# Recognition of HI_1544 by a designed minibinder

The target was the uncharacterized NAD(P)H oxidoreductase HI_1544 from Haemophilus influenzae.

Target sequence: MNHLIIFAHPNSVRSFGRAIANRIEQISQENGVNVFFRDLYEMNFNPILSHEELQNANNGIIPEDIQQEHDFILQADLITLVYPLWWMGFPAILKGYLDRVLSHGFAYKTENGESVGLLKNKQMQQFITIGSNVDKYKEFGVDKSLNHCLINGLFNYCGIENVEFELFGDIHLIDDKARKAMIELAAQKTQAKLTALLKEKE

Starting binder sequence: MKKLVYVPHALDVYGETIAKKVVEVNGKEIHIIIYRFDDGEYALLVVVIDPNGNYDFYYVEFTEEDL

Predicted starting complex, target first:
């Protein structure tokens, strides 16, 4: 059983997202689940899909750094993304990770003129921090837009279905107890996924 | 010299709240917060909320020697 955690925040030590990432890593370790932890900012991950790389992919030539990420994804049973929502999207480094990693022939293929997702046996979570009030976002349907663009609409194309997500907001306007409860909510959701996955492997 | 810096987007810093004050000035709600991090360093965060609900953030990290 393997849990891939992809973390993207420029403050890798003191961010709320790091606190979430650390807590869900601990949950996996407590369940005897092996963790692959990818701190994209600490790795100085190159987010730019070059013209040459795009051409090389058509010939089955994959850069070594991308091959390593492919190996982590292929081994993972649960994939968790932890990131801040910037400009209604992924941080640029995480978007670049997806641009380079979720390539044709790895994440999806073309078969009889149709696209077919290749990552069908993966479970995914996204824990997303936002700078404002979550209920206000839901009132304007922003959570539905995010689900289409960043969550299920995106990852269903790769064959990853029923992507779970949680929005965490107003972290400086609530007390320490409430912030800890948000972290424990992420822990509870992770525990539930691991319990279900471990039961399937029995 | 450590200065309180305007940050146009919410910082997602996480620490223990060791001091907090909320004041109102000219219809703006101002939250003044001191965090302590696990490594023993500190931050001063100021959140300014205008009557329209817009947030402005000001931030600086400091050490015990700055106290």

All structures here were computed rather than measured, so every effect on binding should be read as a prediction.

## The binder loop beside target F16 and H172

Incorporating Y14V was predicted to leave the starting binder's affinity about the same. Valine kept the backbone hydrogen bond to target R14 and the packing against target F16 and R179, but lost the tyrosine's reach to A19 and I183. A smaller nonpolar group apparently sufficed. The starting design remained the current lead.

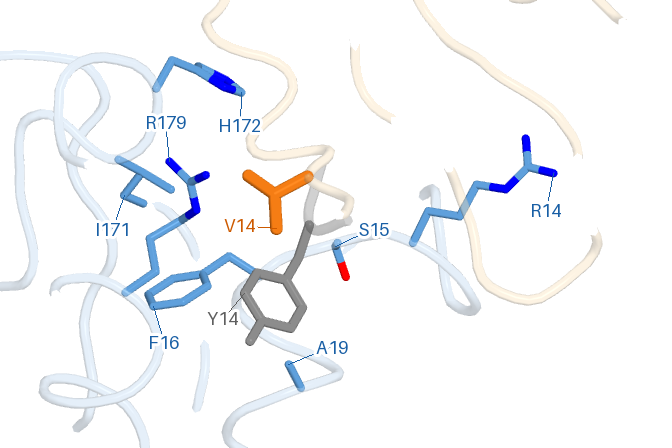
Y14V, with the old side chain in gray, the new one in orange, and target residues including R14, F16, A19 and R179 in blue. The close-ups each come from a single predicted structure, whose polar contacts are dashed; the text goes by what most predictions agree on, which may be fewer bonds.

With D12H and F37Q, the modelled association seemed to deteriorate. Binder D12 had contacted target H9, F16 and T129, while binder F37 had rested against target R14. The new design could not be placed reliably on the target, so neither substitution could be singled out.

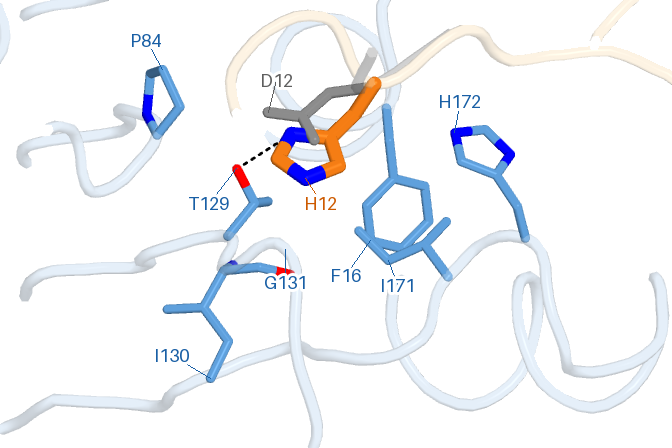
D12H among target residues including F16, T129, I171 and H172.

L11P in the binder was expected to raise affinity slightly, and this design became the current lead. Proline retained leucine's backbone hydrogen bond to target H172, while binder D12 now bonded the backbone of target F16 through its side chain. Proline restricts backbone rotation and may have steadied the loop.

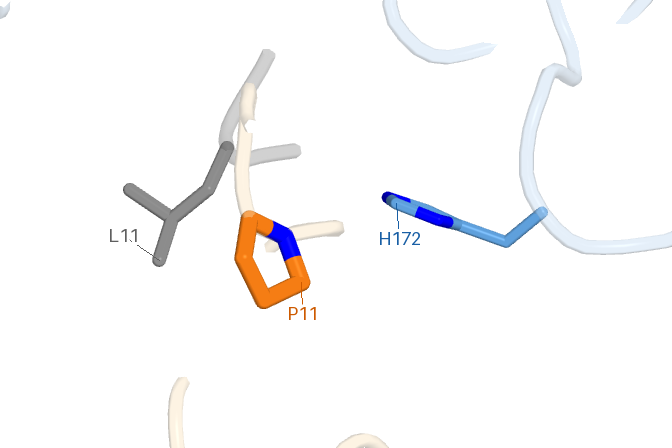
L11P beside target H172.

The Y14D design was predicted to bind more weakly than the current lead. Aspartate kept the backbone bond to target R14 and still touched F16 and A19, but lost R179 and I183. Since valine had been tolerated, the likely problem was a charge on a largely nonpolar patch, more than reduced size.

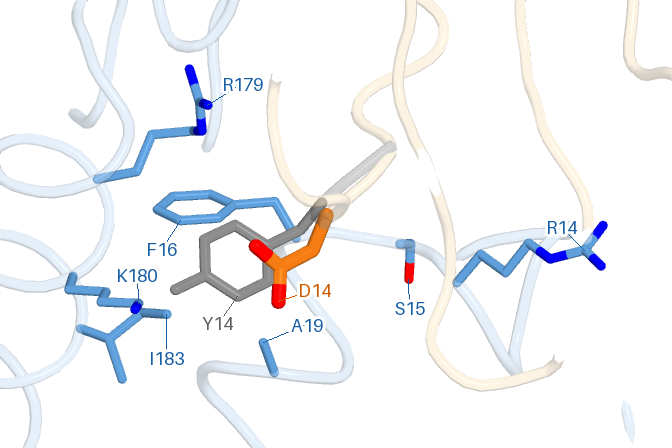
Y14D with target R14, F16, A19, R179 and I183.

Per the model, binding after P11S and I49N fell below that of the current lead. Serine preserved the backbone bond to target H172, and binder residue 49 only grazed target L173 before and after. Binder D12 lost its side-chain bond to target F16, but this design alone could not separate the substitutions.

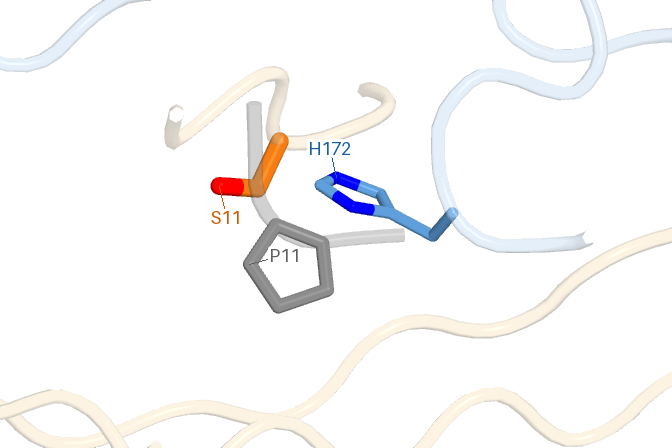
P11S next to target H172.

Incorporating P11H had no appreciable effect on predicted affinity. Histidine kept the backbone bond to target H172 and added packing against I130 and G131. That contact may merely have offset the loss of proline's rigidity, and the current lead kept P11.

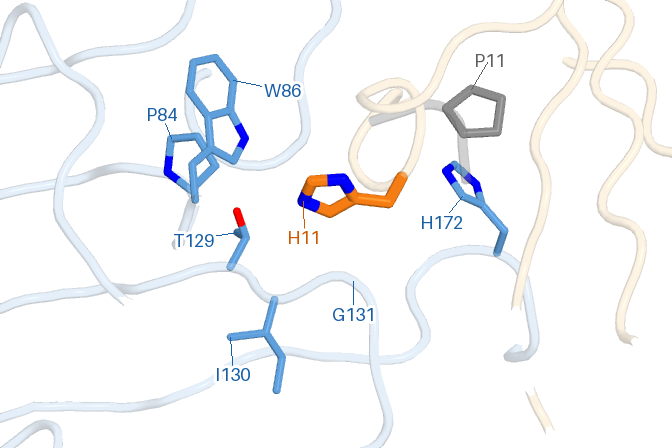
P11H among target residues including W86, I130, G131 and H172.

## The binder strands and the adjoining loop

With E16R, the computed association seemed to hold level with the current lead. Arginine could in principle pair with target D176, but it only brushed that residue, as glutamate had. The charge reversal probably lay too far toward the edge of the interface to matter, and it was not kept.

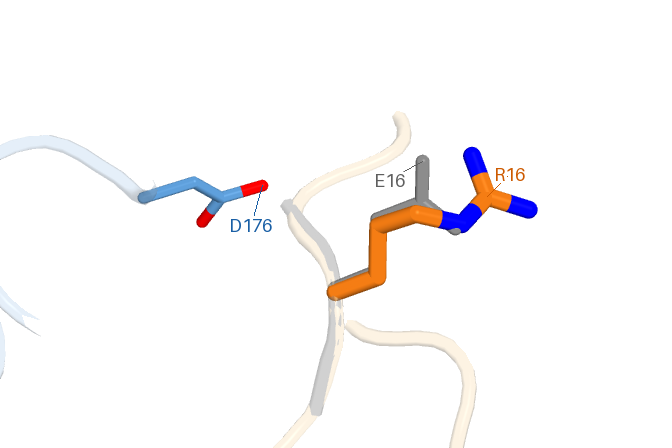
E16R near target D176.

A10H and L45S in the binder were expected to lower affinity. Histidine gained packing and a hydrogen bond with target H172, which alanine had scarcely reached, whereas serine gave up leucine's packing on that same residue. The loop's backbone bonds also rearranged. Either crowding in the loop or lost nonpolar contact could have been responsible.

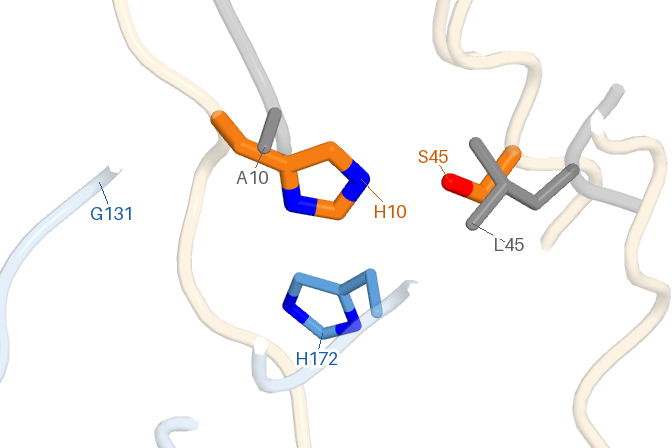
A10H and L45S with target G131 and H172.

The design carrying P11S alone was predicted to bind on par with the current lead, which stayed in place. The backbone bond to target H172 again survived. This pointed to I49N as the liability in the earlier pair, perhaps because asparagine supports a strand less well than isoleucine.

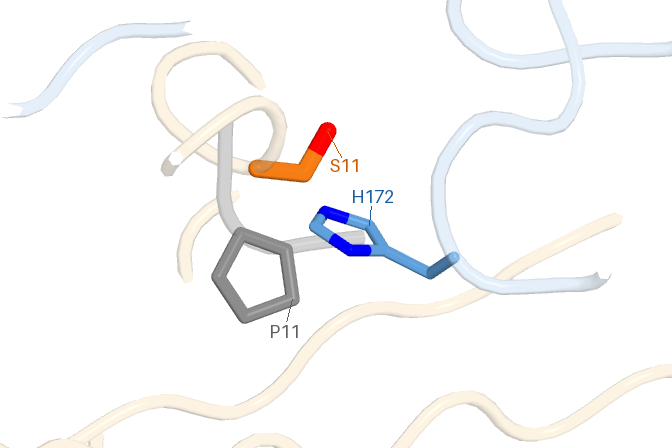
P11S and target H172.

Per the model, binding after L45I moved downward. Both side chains lay against target H172, so the contacts did not explain the loss. Isoleucine branches closer to the backbone, and its shape may have fitted this spot less well.

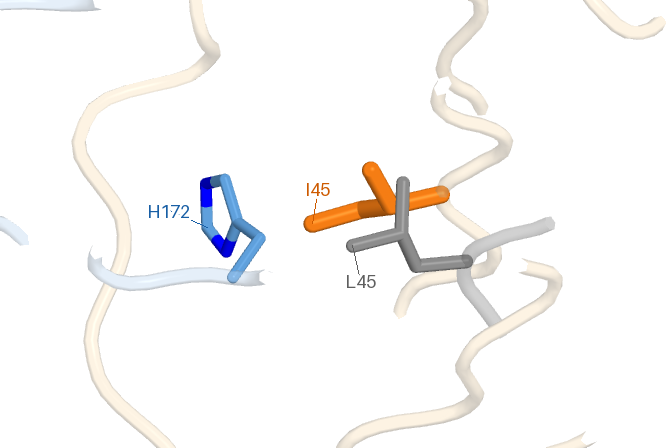
L45I beside target H172.

Incorporating E41W left predicted affinity essentially unaltered, and the substitution was not retained. A salt bridge to target R14 gave way to packing against the same arginine. Aromatic rings can interact favorably with guanidinium groups, which may have compensated for the lost charge pair.

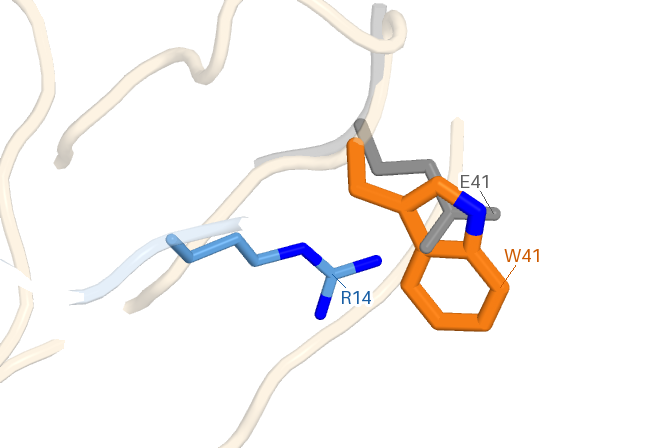
E41W beside target R14.

With K20R, the modelled association seemed to hold, and the current lead was unchanged. Lysine had only skimmed target H172 and L173, whereas arginine hydrogen-bonded to the target backbone at H172 and I174. It also approached target R179, where repulsion may have cancelled the benefit.

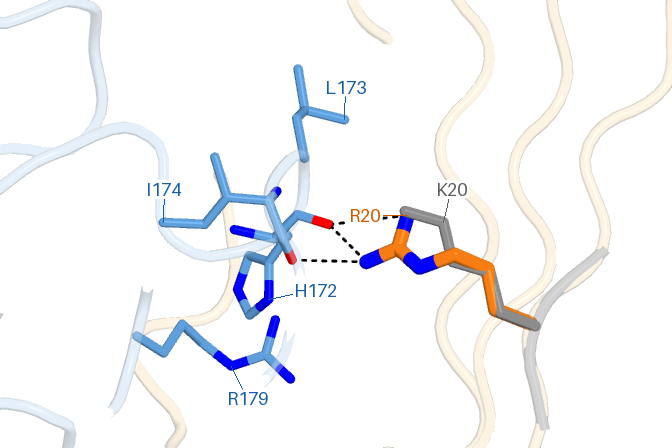
K20R with target H172, L173, I174 and R179.

## Around target R14, F16 and W87

D12G in the binder was expected to raise affinity, and it joined L11P in the current lead. Aspartate had contacted target H9 and bonded the backbone of target F16 through its side chain. Glycine instead used its own backbone to bond target F16 and H172. Binder P11 switched its backbone bond from target H172 to target H9, and binder H9 settled against target W86 and W87. Removing the side chain plausibly let the loop seat better without burying a charge.

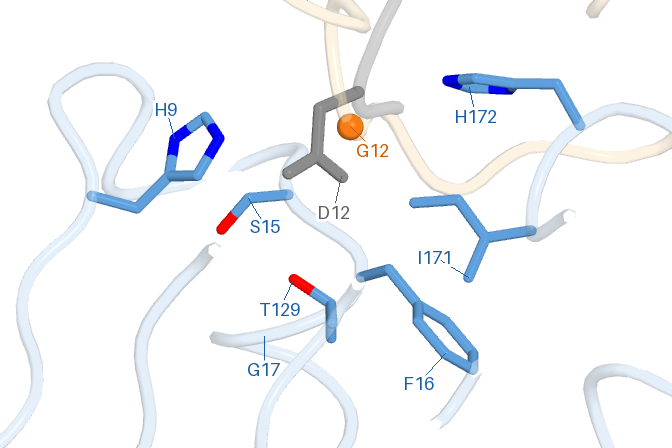
D12G among target residues including H9, F16, T129 and H172.

The design with E41D and V60A was predicted to bind slightly more strongly, and both substitutions were carried forward. Aspartate maintained glutamate's packing and salt bridge with target R14, while binder residue 60 had no persistent target contact in either form. Binder N52 lost a backbone bond to target K136. These contacts did not account for the gain.

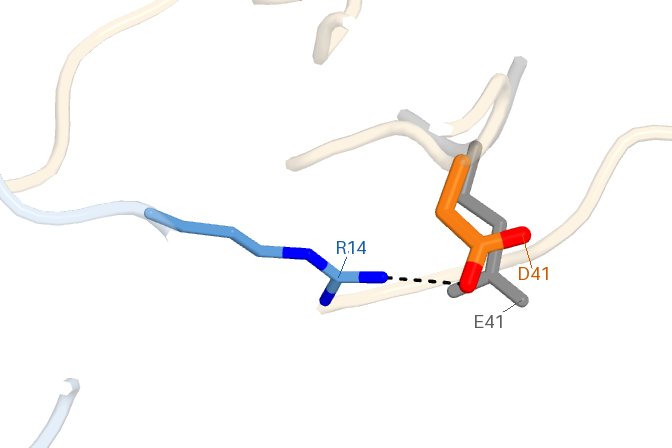
E41D beside target R14.

Per the model, binding after the reversion D41E moved neither up nor down, so D41 stayed. The salt bridge to target R14 persisted, and binder N52 regained its bond to target K136. Either acid appeared adequate, hinting that the preceding small gain owed more to V60A.

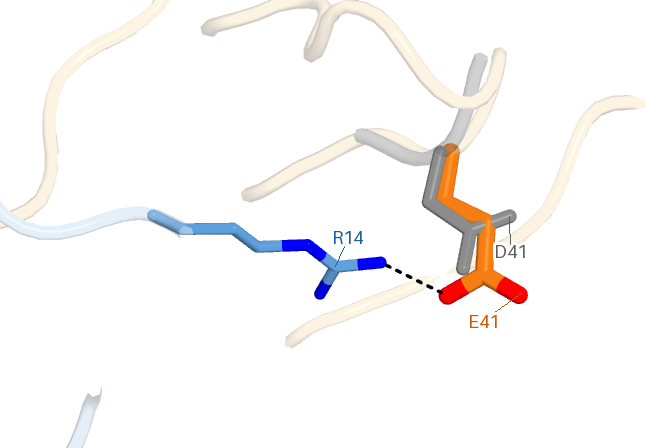
D41E beside target R14.

Incorporating D38E made little difference to computed affinity and did not displace the current lead. Neither acid made lasting contact with the target, consistent with a loop position indifferent to this small change in length.

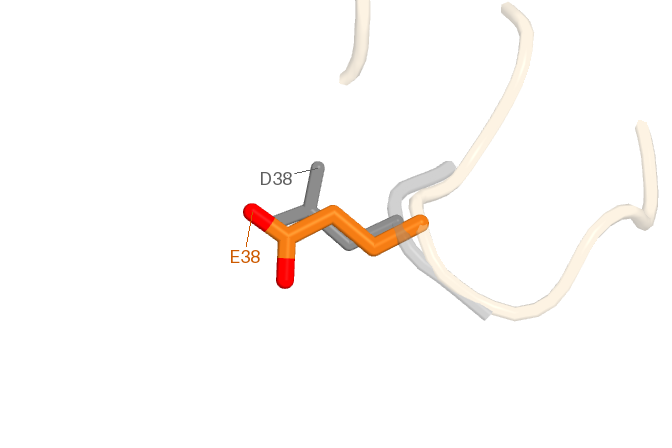
D38E, with no target residue close enough to be drawn.

With H9K and D41E, the predicted association seemed to deteriorate slightly. Lysine still lay against target W86 and W87, and glutamate still paired with target R14. Because D41E alone had been neutral, H9K was the likelier cause. A flat imidazole may suit the tryptophans better than a flexible, charged chain.

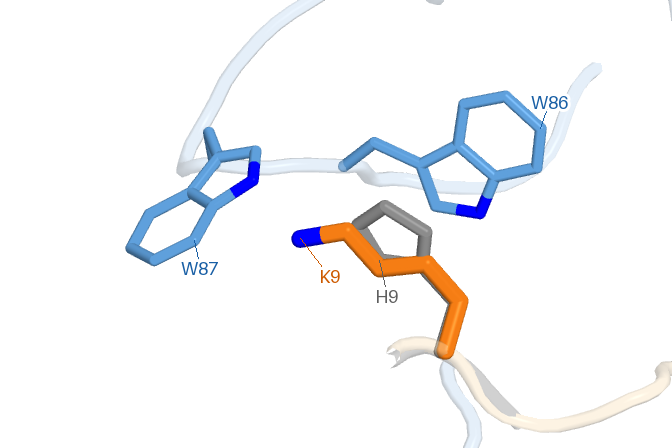
H9K with target W86 and W87.

G12Q in the binder was expected to lower affinity. Glutamine retained the backbone bonds to target F16 and H172, hydrogen-bonded to T129, and pressed against T129 and I171. However, binder V47, Y55 and F57 lost their packing against target L173, S132 and G131, respectively. A side chain here may have shifted the binder's strands away, in keeping with glycine's advantage over aspartate.

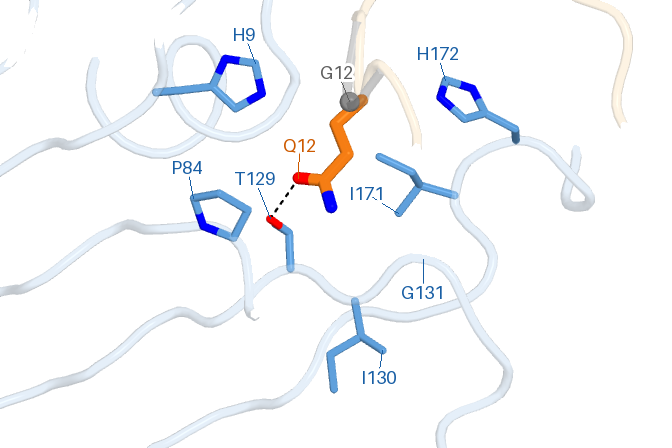
G12Q among target residues including H9, T129, I171 and H172.

## The interface as a whole

The best design combined L11P, D12G, E41D and V60A. It was predicted to bind far better than the starting design, although its modelled interface carried only moderate confidence.

Final binder sequence: MKKLVYVPHAPGVYGETIAKKVVEVNGKEIHIIIYRFDDGDYALLVVVIDPNGNYDFYYAEFTEEDL

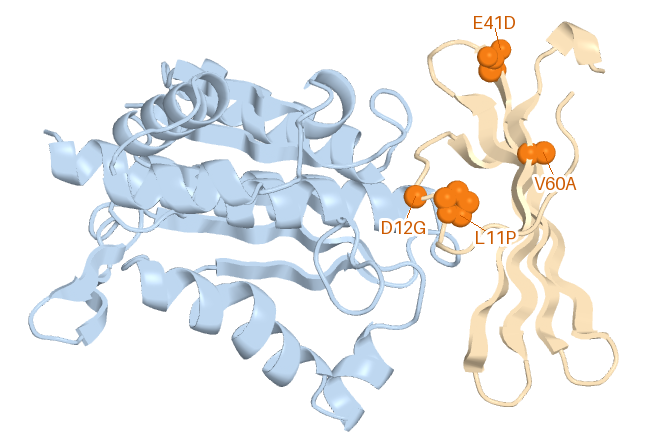
The whole final complex, with the target in pale blue, the binder in pale orange and the side chains that differ from the start as orange spheres.

The predictions favored a binder loop that gripped the target through backbone hydrogen bonds, above all with glycine at position 12. Proline at 11 was slightly preferred to leucine, with serine and histidine about as good as proline. Histidine at 9 suited target W86 and W87, and tyrosine or valine at 14 suited the patch around target F16.

On the strands, the predictions favored leucine at 45 against target H172 and probably a nonpolar residue at 49. Target R14 accepted either acid or tryptophan at binder position 41, alongside binder F37, D39 and E61. Binder T17 bonded target D176 and R179, binder Y35 bonded target H172, and binder H31, V47 and Y55 covered target L173, though these positions were never varied.

The changes to avoid, according to the predictions, were aspartate or glutamine at binder position 12, aspartate at 14, isoleucine at 45 and probably lysine at 9. Additional contacts alone did not reliably improve predicted binding.